Changes to a nanobody against a Tsukamurella DUF222 protein

The target was a DUF222 domain-containing protein from Tsukamurella, possibly just one domain of it: MEEDGGVGEDRPPDGGVVDLLCSMERQRCRTVFEQYRLAVELLRQRVCERVAAGLPQERWQQGVAAEVGLALRMSQHAAARLLARGVELEKNLPHTRTRLREGDLSPEAIPVIVGGLAHL

The binder began as this nanobody, numbered sequentially rather than by an antibody scheme: QVQLQESGGGLVQAGGSLRLSCAASGSDFYIPQMDWDRQAPGKQRELVATISDSGSTKYADSVKGRFTISRDNAKNTVYLQMNSLKPEDTAVYYCNALVINSRLDASKYWGQGTQVTVSS

This is the structural model for those sequences.
Amino acid sequence: MEEDGGVGEDRPPDGGVVDLLCSMERQRCRTVFEQYRLAVELLRQRVCERVAAGLPQERWQQGVAAEVGLALRMSQHAAARLLARGVELEKNLPHTRTRLREGDLSPEAIPVIVGGLAHL
Amino acid sequence: QVQLQESGGGLVQAGGSLRLSCAASGSDFYIPQMDWDRQAPGKQRELVATISDSGSTKYADSVKGRFTISRDNAKNTVYLQMNSLKPEDTAVYYCNALVINSRLDASKYWGQGTQVTVSS
């Protein structure tokens, strides 16, 4: 069984699948950006709550990496690294943060960029 | 380590206005929240206004509608615009910053304070 369009005319190049792939990758970048942002927001909220409650300083951030890990289905250690990268994006890497948000930077570049800063 | 420098205090007539500034400088840290507190003679220190890095604000009831907190994240500077000042606003005003470093340790830093005196 064959499909014959019958018209024989040139069809415009089909860039639709490539455009969809680009669109899906851009959405993945934005999602990873939001994961960083929300993880750091959770950290901020927990620390602020505990400061207001008068807890000792060493307990302000306690357990936040575990909460993030549970939410994102990753280990507590991986979640702590994700949080640390999120903090770096907020403080030291505003251009990188923007590029990730806009879908202009692969999420896989973030650990590399942040790891490079550890040598400074 | 973060250092906070307040400025803009002084003597003003009731009904007048002042704008306080607090600049954070030092180590490369994330500052999710900055606050203004005040302490009047013979009274306990009280929160006046708070602002997050996303711009979310909260005010003490006694200053709502008269004071506006704002923040320039690029400069790590927080401002307190004080309008319609009353003698009861006379106090030392303290800036403080909640700081999170890349090891996810949270700390709170305080400025030295700036005197605001409102004469009747």

All complexes were modelled, and all binding outcomes were predicted from them rather than measured.

With D53S, in the binder's CDR2, the modelled interaction stayed about the same, and the starting design remained the parent sequence. Aspartate had sat near the target's E90, another negative charge, whereas serine made no lasting contact. Any relief from repulsion may have been offset as the binder's Q33 and L98 lost touch with target C48.

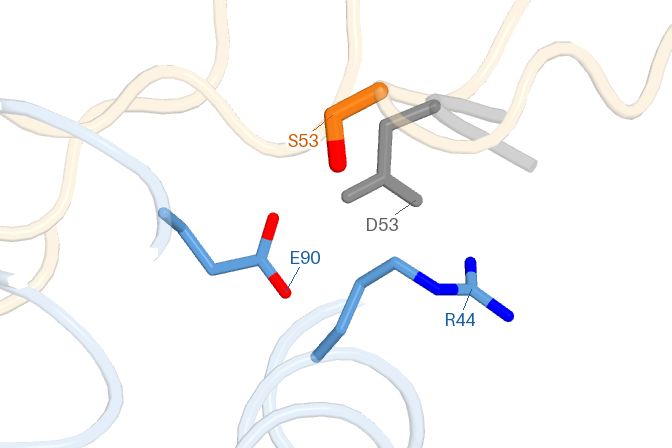
D53S near target R44 and E90, with the old side chain gray, the new one orange and target residues blue. In every panel, a dashed line is a polar contact in that particular model; some don't hold up in repeat predictions, and the text doesn't count them.

S52P, also in CDR2, was neutral in the calculation and was not kept. Serine and proline both only grazed the target's R44. The binder's S54 gained a hydrogen bond to target E41 while its S107 lost one to target Q57, perhaps an even trade.

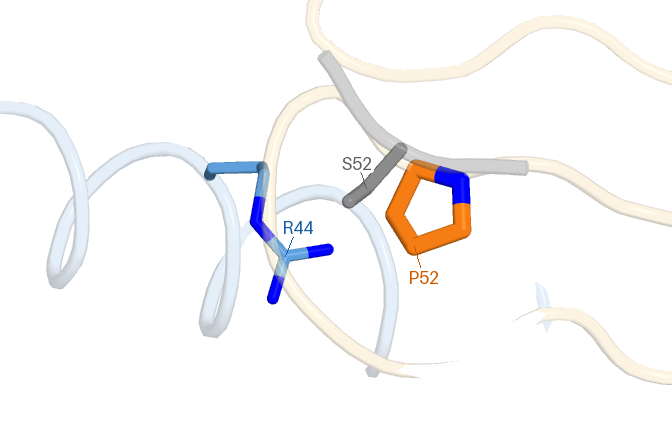
S52P beside target R44.

The CDR3 mutant L98M was disfavored by the calculation and set aside. Leucine had rested against the target's V47, C48 and W60, a nonpolar patch suited to a branched hydrocarbon side chain. The mutant could not be placed reliably on the target, so methionine's contacts were unknown.

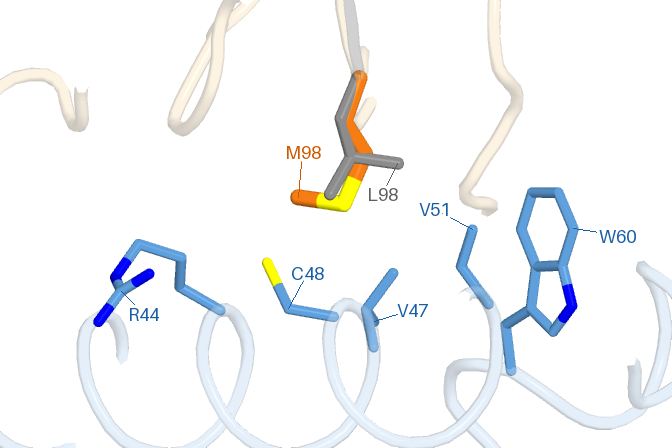
L98M laid onto the earlier design's pose, with target R44, V47, C48, V51 and W60.

A106L, further along CDR3, was expected to hurt and was dropped. Alanine had fitted against the target's V47 and W60, with its backbone hydrogen-bonded to target Q57. Leucine may have been too bulky there, although this mutant also lacked a dependable model of the complex.

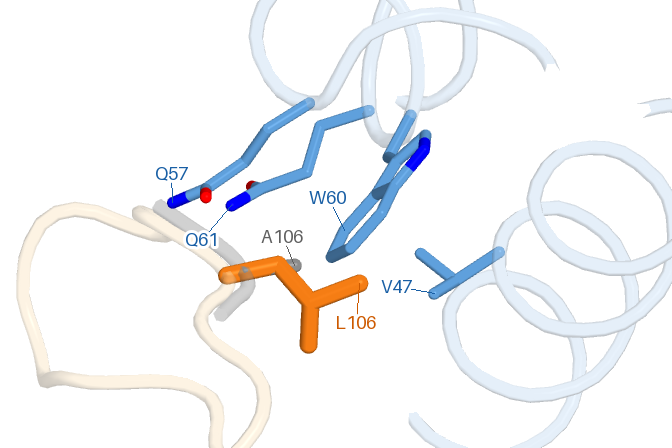
A106L with target V47, Q57, W60 and Q61.

A106V made little difference to the prediction, so alanine stayed. Valine preserved all three of alanine's contacts, suggesting room for modest growth. Elsewhere, the binder's I100 and L104 reached target V87 and its Q33 hydrogen-bonded to target R44, but Q33 and L98 let go of target C48.

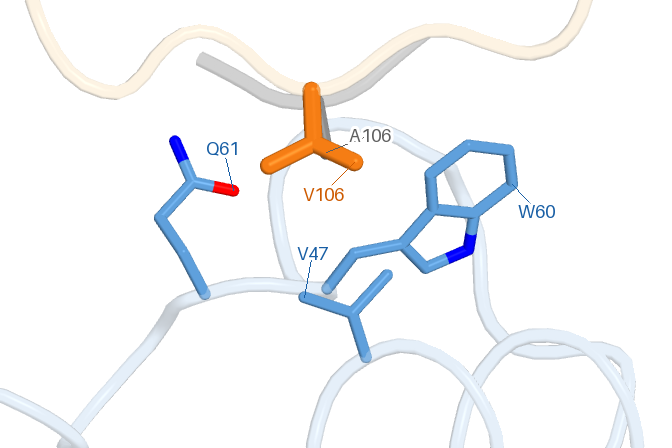
A106V with target V47, W60 and Q61.

For F29S, in CDR1, the modelled interaction got stronger, and this mutant became the parent sequence. Phenylalanine had engaged the target only through a backbone hydrogen bond to K91, and serine hardly reached that lysine. The ring had apparently added little, but the contacts did not explain the gain.

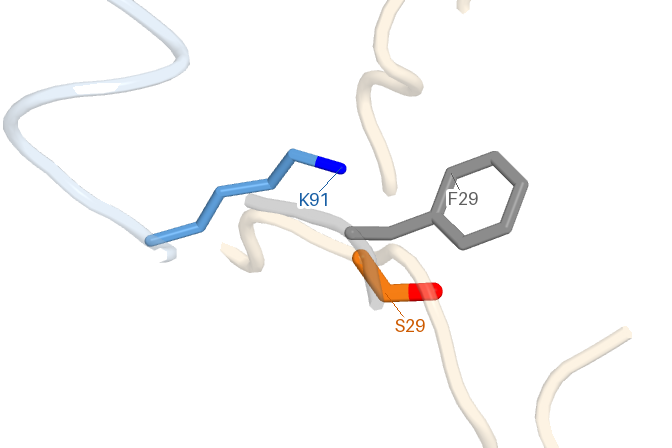
F29S beside target K91.

The calculation favored P32L, another CDR1 change, and it was carried forward. Proline had leaned on the target's R44, while leucine covered both R44 and V47, probably burying more nonpolar surface. The binder's I100 and L104 also picked up target V87 and A80, respectively, and its Y30 traded target V40 for K91.

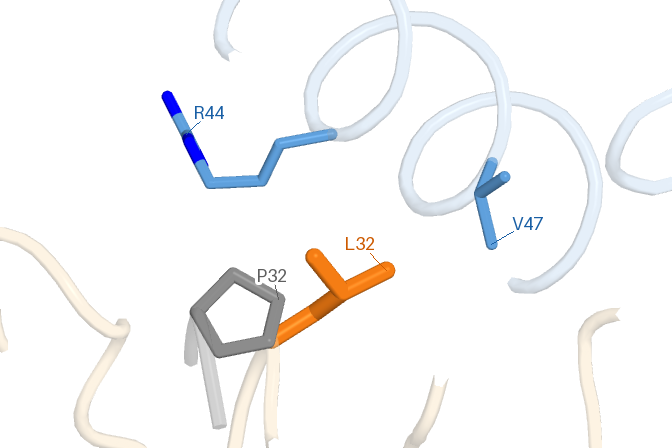
P32L with target R44 and V47.

Y30L was expected to help and joined the parent sequence. This CDR1 tyrosine had touched the target's V87, E90 and K91, and leucine kept the first two. In CDR3, S102 and the L104 backbone gained hydrogen bonds to target E88 and Q61, respectively, and the A106 backbone switched from target Q61 to Q57. The binder's I100 lost target V87, and its S107 lost target Q57. Replacing the ring may have let the loops settle more favorably.

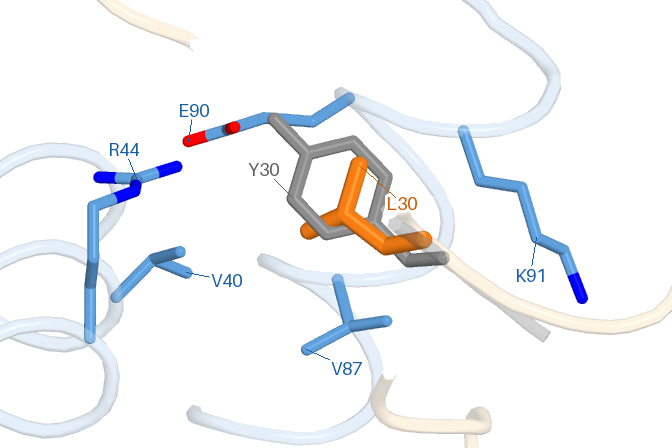
Y30L with target V40, R44, V87, E90 and K91.

L30V made the modelled interaction weaker, so leucine was retained. Valine touched the target's K91 instead of V87 and E90, and a new contact between binder S102 and target V87 did not compensate. One carbon shorter, valine probably could not fill the space leucine had occupied.

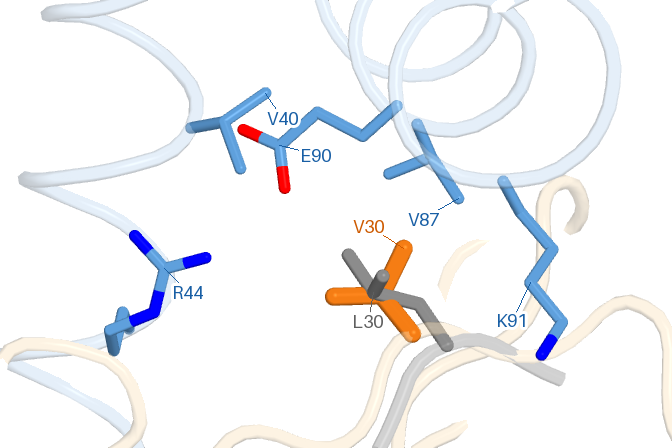
L30V with target V40, R44, V87, E90 and K91.

S29R was disfavored by the calculation and was not adopted. Where serine had only brushed the target's K91, arginine made a backbone hydrogen bond to it, but the binder's D28 lost its own. A positive charge near lysine may have been unwelcome, though the earlier phenylalanine result suggested that bulk could also matter.

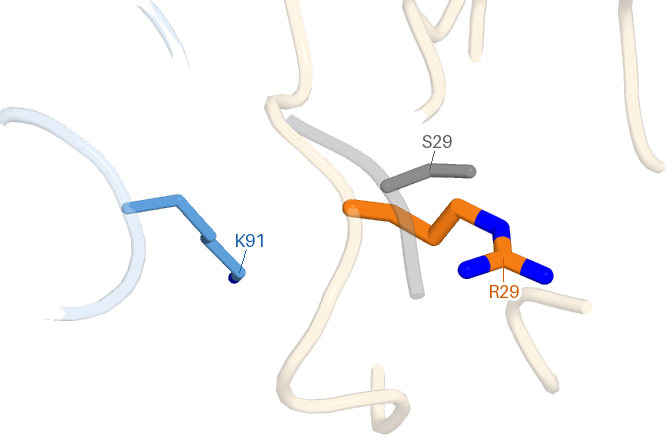
S29R beside target K91.

S27T, in CDR1, left the prediction essentially level and the parent sequence unchanged. Serine had skimmed the target's K91 and N92, while threonine formed a backbone hydrogen bond to K91. Once again, a backbone bond to this lysine brought no clear benefit.

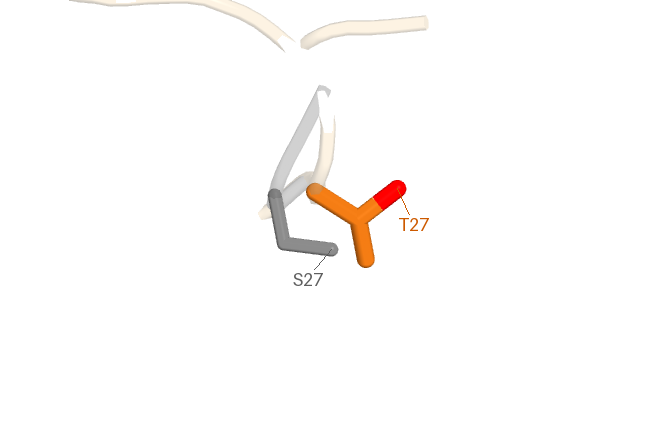
S27T, with no target residue close enough to be drawn.

L98M, now made in the parent sequence with three CDR1 changes, was expected to hurt and was discarded. Leucine had spanned the target's V47, C48, V51 and W60, but methionine held only V51, although the binder's I100 gained target V87. Hydrophobicity alone seemed insufficient, with leucine's branched shape likely fitting better than a flexible, unbranched chain.

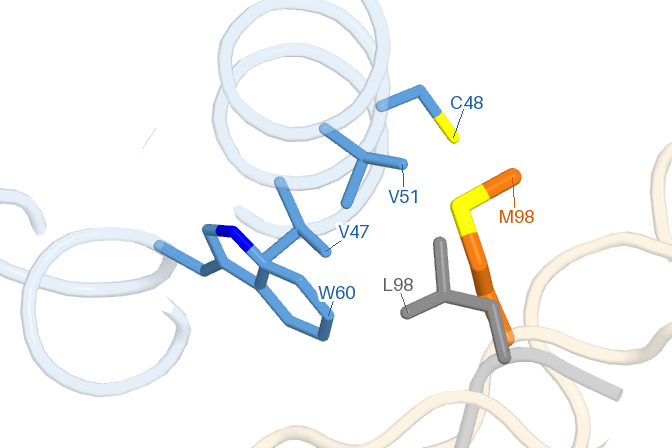
L98M with target V47, C48, V51 and W60.

L98G was strongly disfavored by the calculation, and leucine again stayed. Of leucine's four partners, glycine kept only a faint contact with the target's W60. Backbone hydrogen bonds from binder D28 to target K91 and from binder A106 to target Q57 also disappeared, suggesting that this side chain steadied the wider interface.

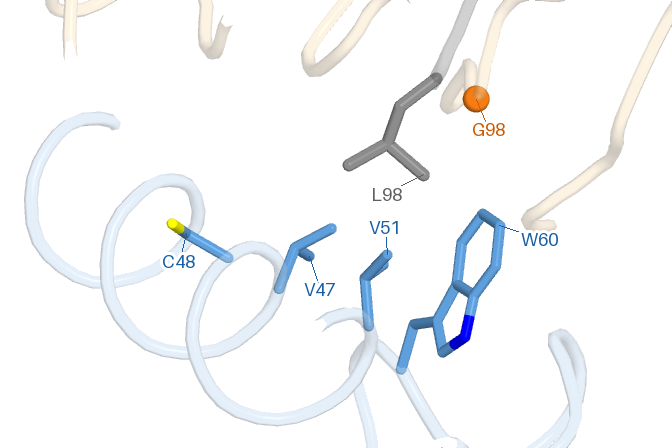
L98G with target V47, C48, V51 and W60.

When S52P was made in the current parent sequence, the modelled interaction got stronger, and the change was kept. Neither serine nor proline held a lasting target contact, so contacts offered no explanation. Proline restricts the backbone and may have stabilized a useful CDR2 shape. Its earlier neutral result showed that a change's effect could depend on the surrounding sequence.

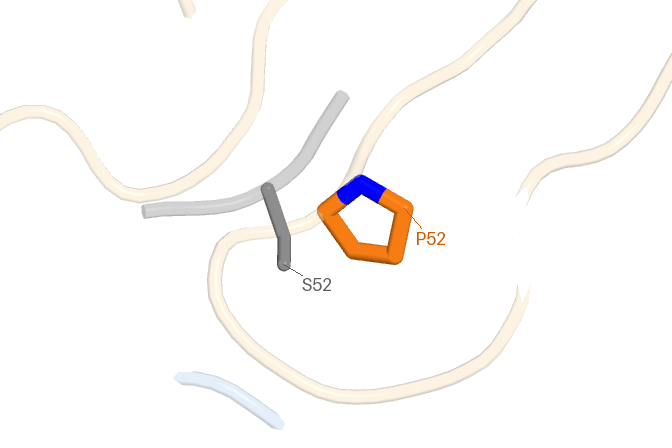
S52P, with no target residue near enough to be drawn.

A106L, revisited in this new parent sequence, was expected to hurt greatly and was rejected. Leucine kept alanine's contact with target W60 and backbone bond to Q57, and added V47 and Q61, while binder L104 gained target A84. However, the binder's L98 lost target C48 and V51, and its K108 lost target W60. The larger side chain probably crowded its neighbors off the patch.

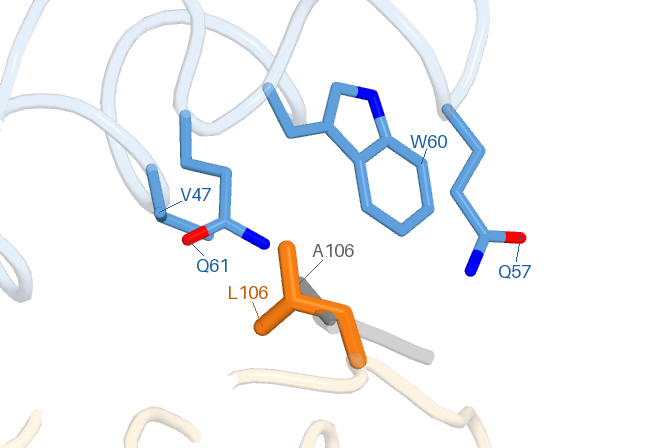
A106L with target V47, Q57, W60 and Q61.

With L30F the modelled interaction got much weaker, and the parent sequence stood. Phenylalanine touched the target's V87 and E90 just as leucine had, but binder D53 no longer lay against target R44, and binder L104 lost its backbone bond to target Q61. As with tyrosine, a rigid ring here may have disturbed the fit elsewhere.

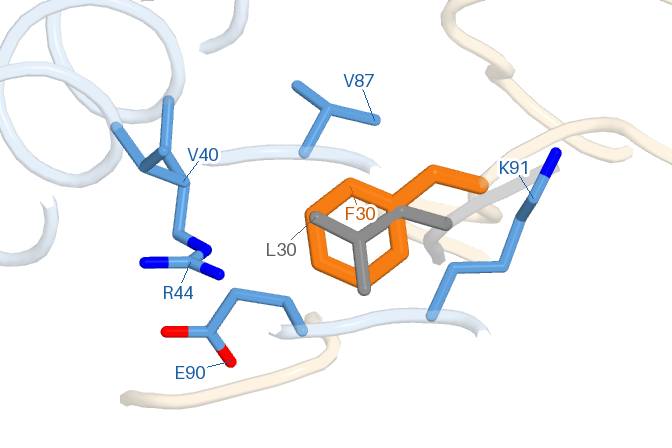
L30F with target V40, R44, V87, E90 and K91.

V99T, in CDR3, was about neutral in the calculation and was not carried forward. Neither residue made a persistent contact with the target, which may be why swapping a methyl group for a hydroxyl mattered so little.

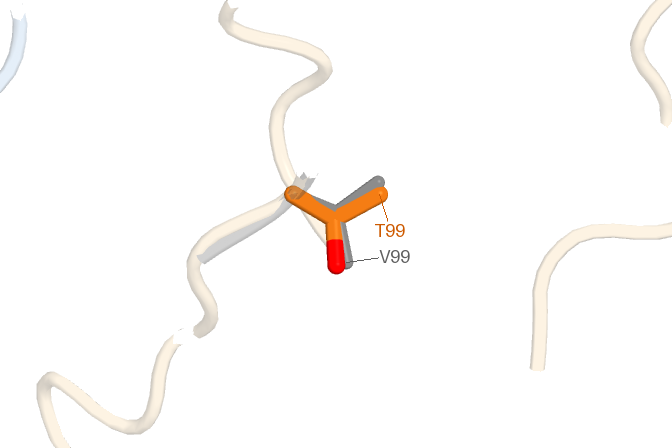
V99T, with no target residue within drawing range.

The best design overall carried F29S/Y30L/P32L/S52P. It was predicted to bind far better than the starting nanobody, with moderate confidence in the modelled interface.

Its sequence was: QVQLQESGGGLVQAGGSLRLSCAASGSDSLILQMDWDRQAPGKQRELVATIPDSGSTKYADSVKGRFTISRDNAKNTVYLQMNSLKPEDTAVYYCNALVINSRLDASKYWGQGTQVTVSS

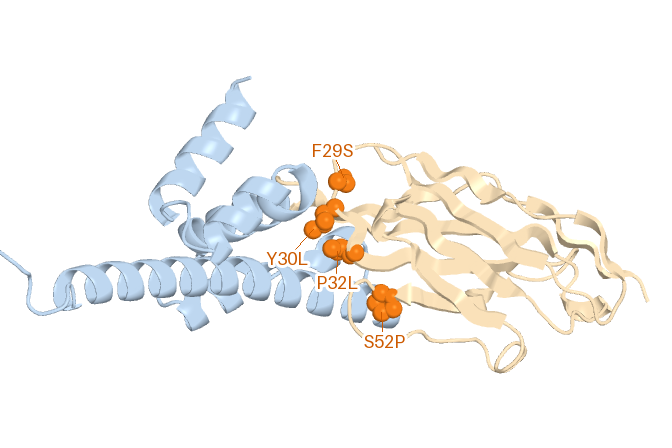
The whole final complex, with the target pale blue, the binder pale orange and side chains that differ from the start as orange spheres.

Against this helical surface, the predictions favored well-fitted aliphatic side chains, with leucine at three binder positions: L98 on the target's V47, C48, V51 and W60, L32 on its R44 and V47, and L30 on its V87 and E90. Binder position 106 did best with something small beside target W60, either alanine or, in the starting design, valine. Away from direct contact, serine was preferred at binder position 29, and proline at 52 once CDR1 had changed.

The final model also paired these binder and target residues, respectively: Q33 with C48, I100 with L43, L104 with A80 and L83, and K108 with W60. Hydrogen bonds joined S54 to E41, S102 to E88, and the D28, L104 and A106 backbones to K91, Q61 and Q57. Binder D53 formed a salt bridge with target R44, though its value in this background was untested.

The predictions argued against aromatic rings or valine at binder position 30, phenylalanine or arginine at 29, methionine and especially glycine at 98, and leucine at 106. They favored side chains that filled their own site without displacing their neighbors.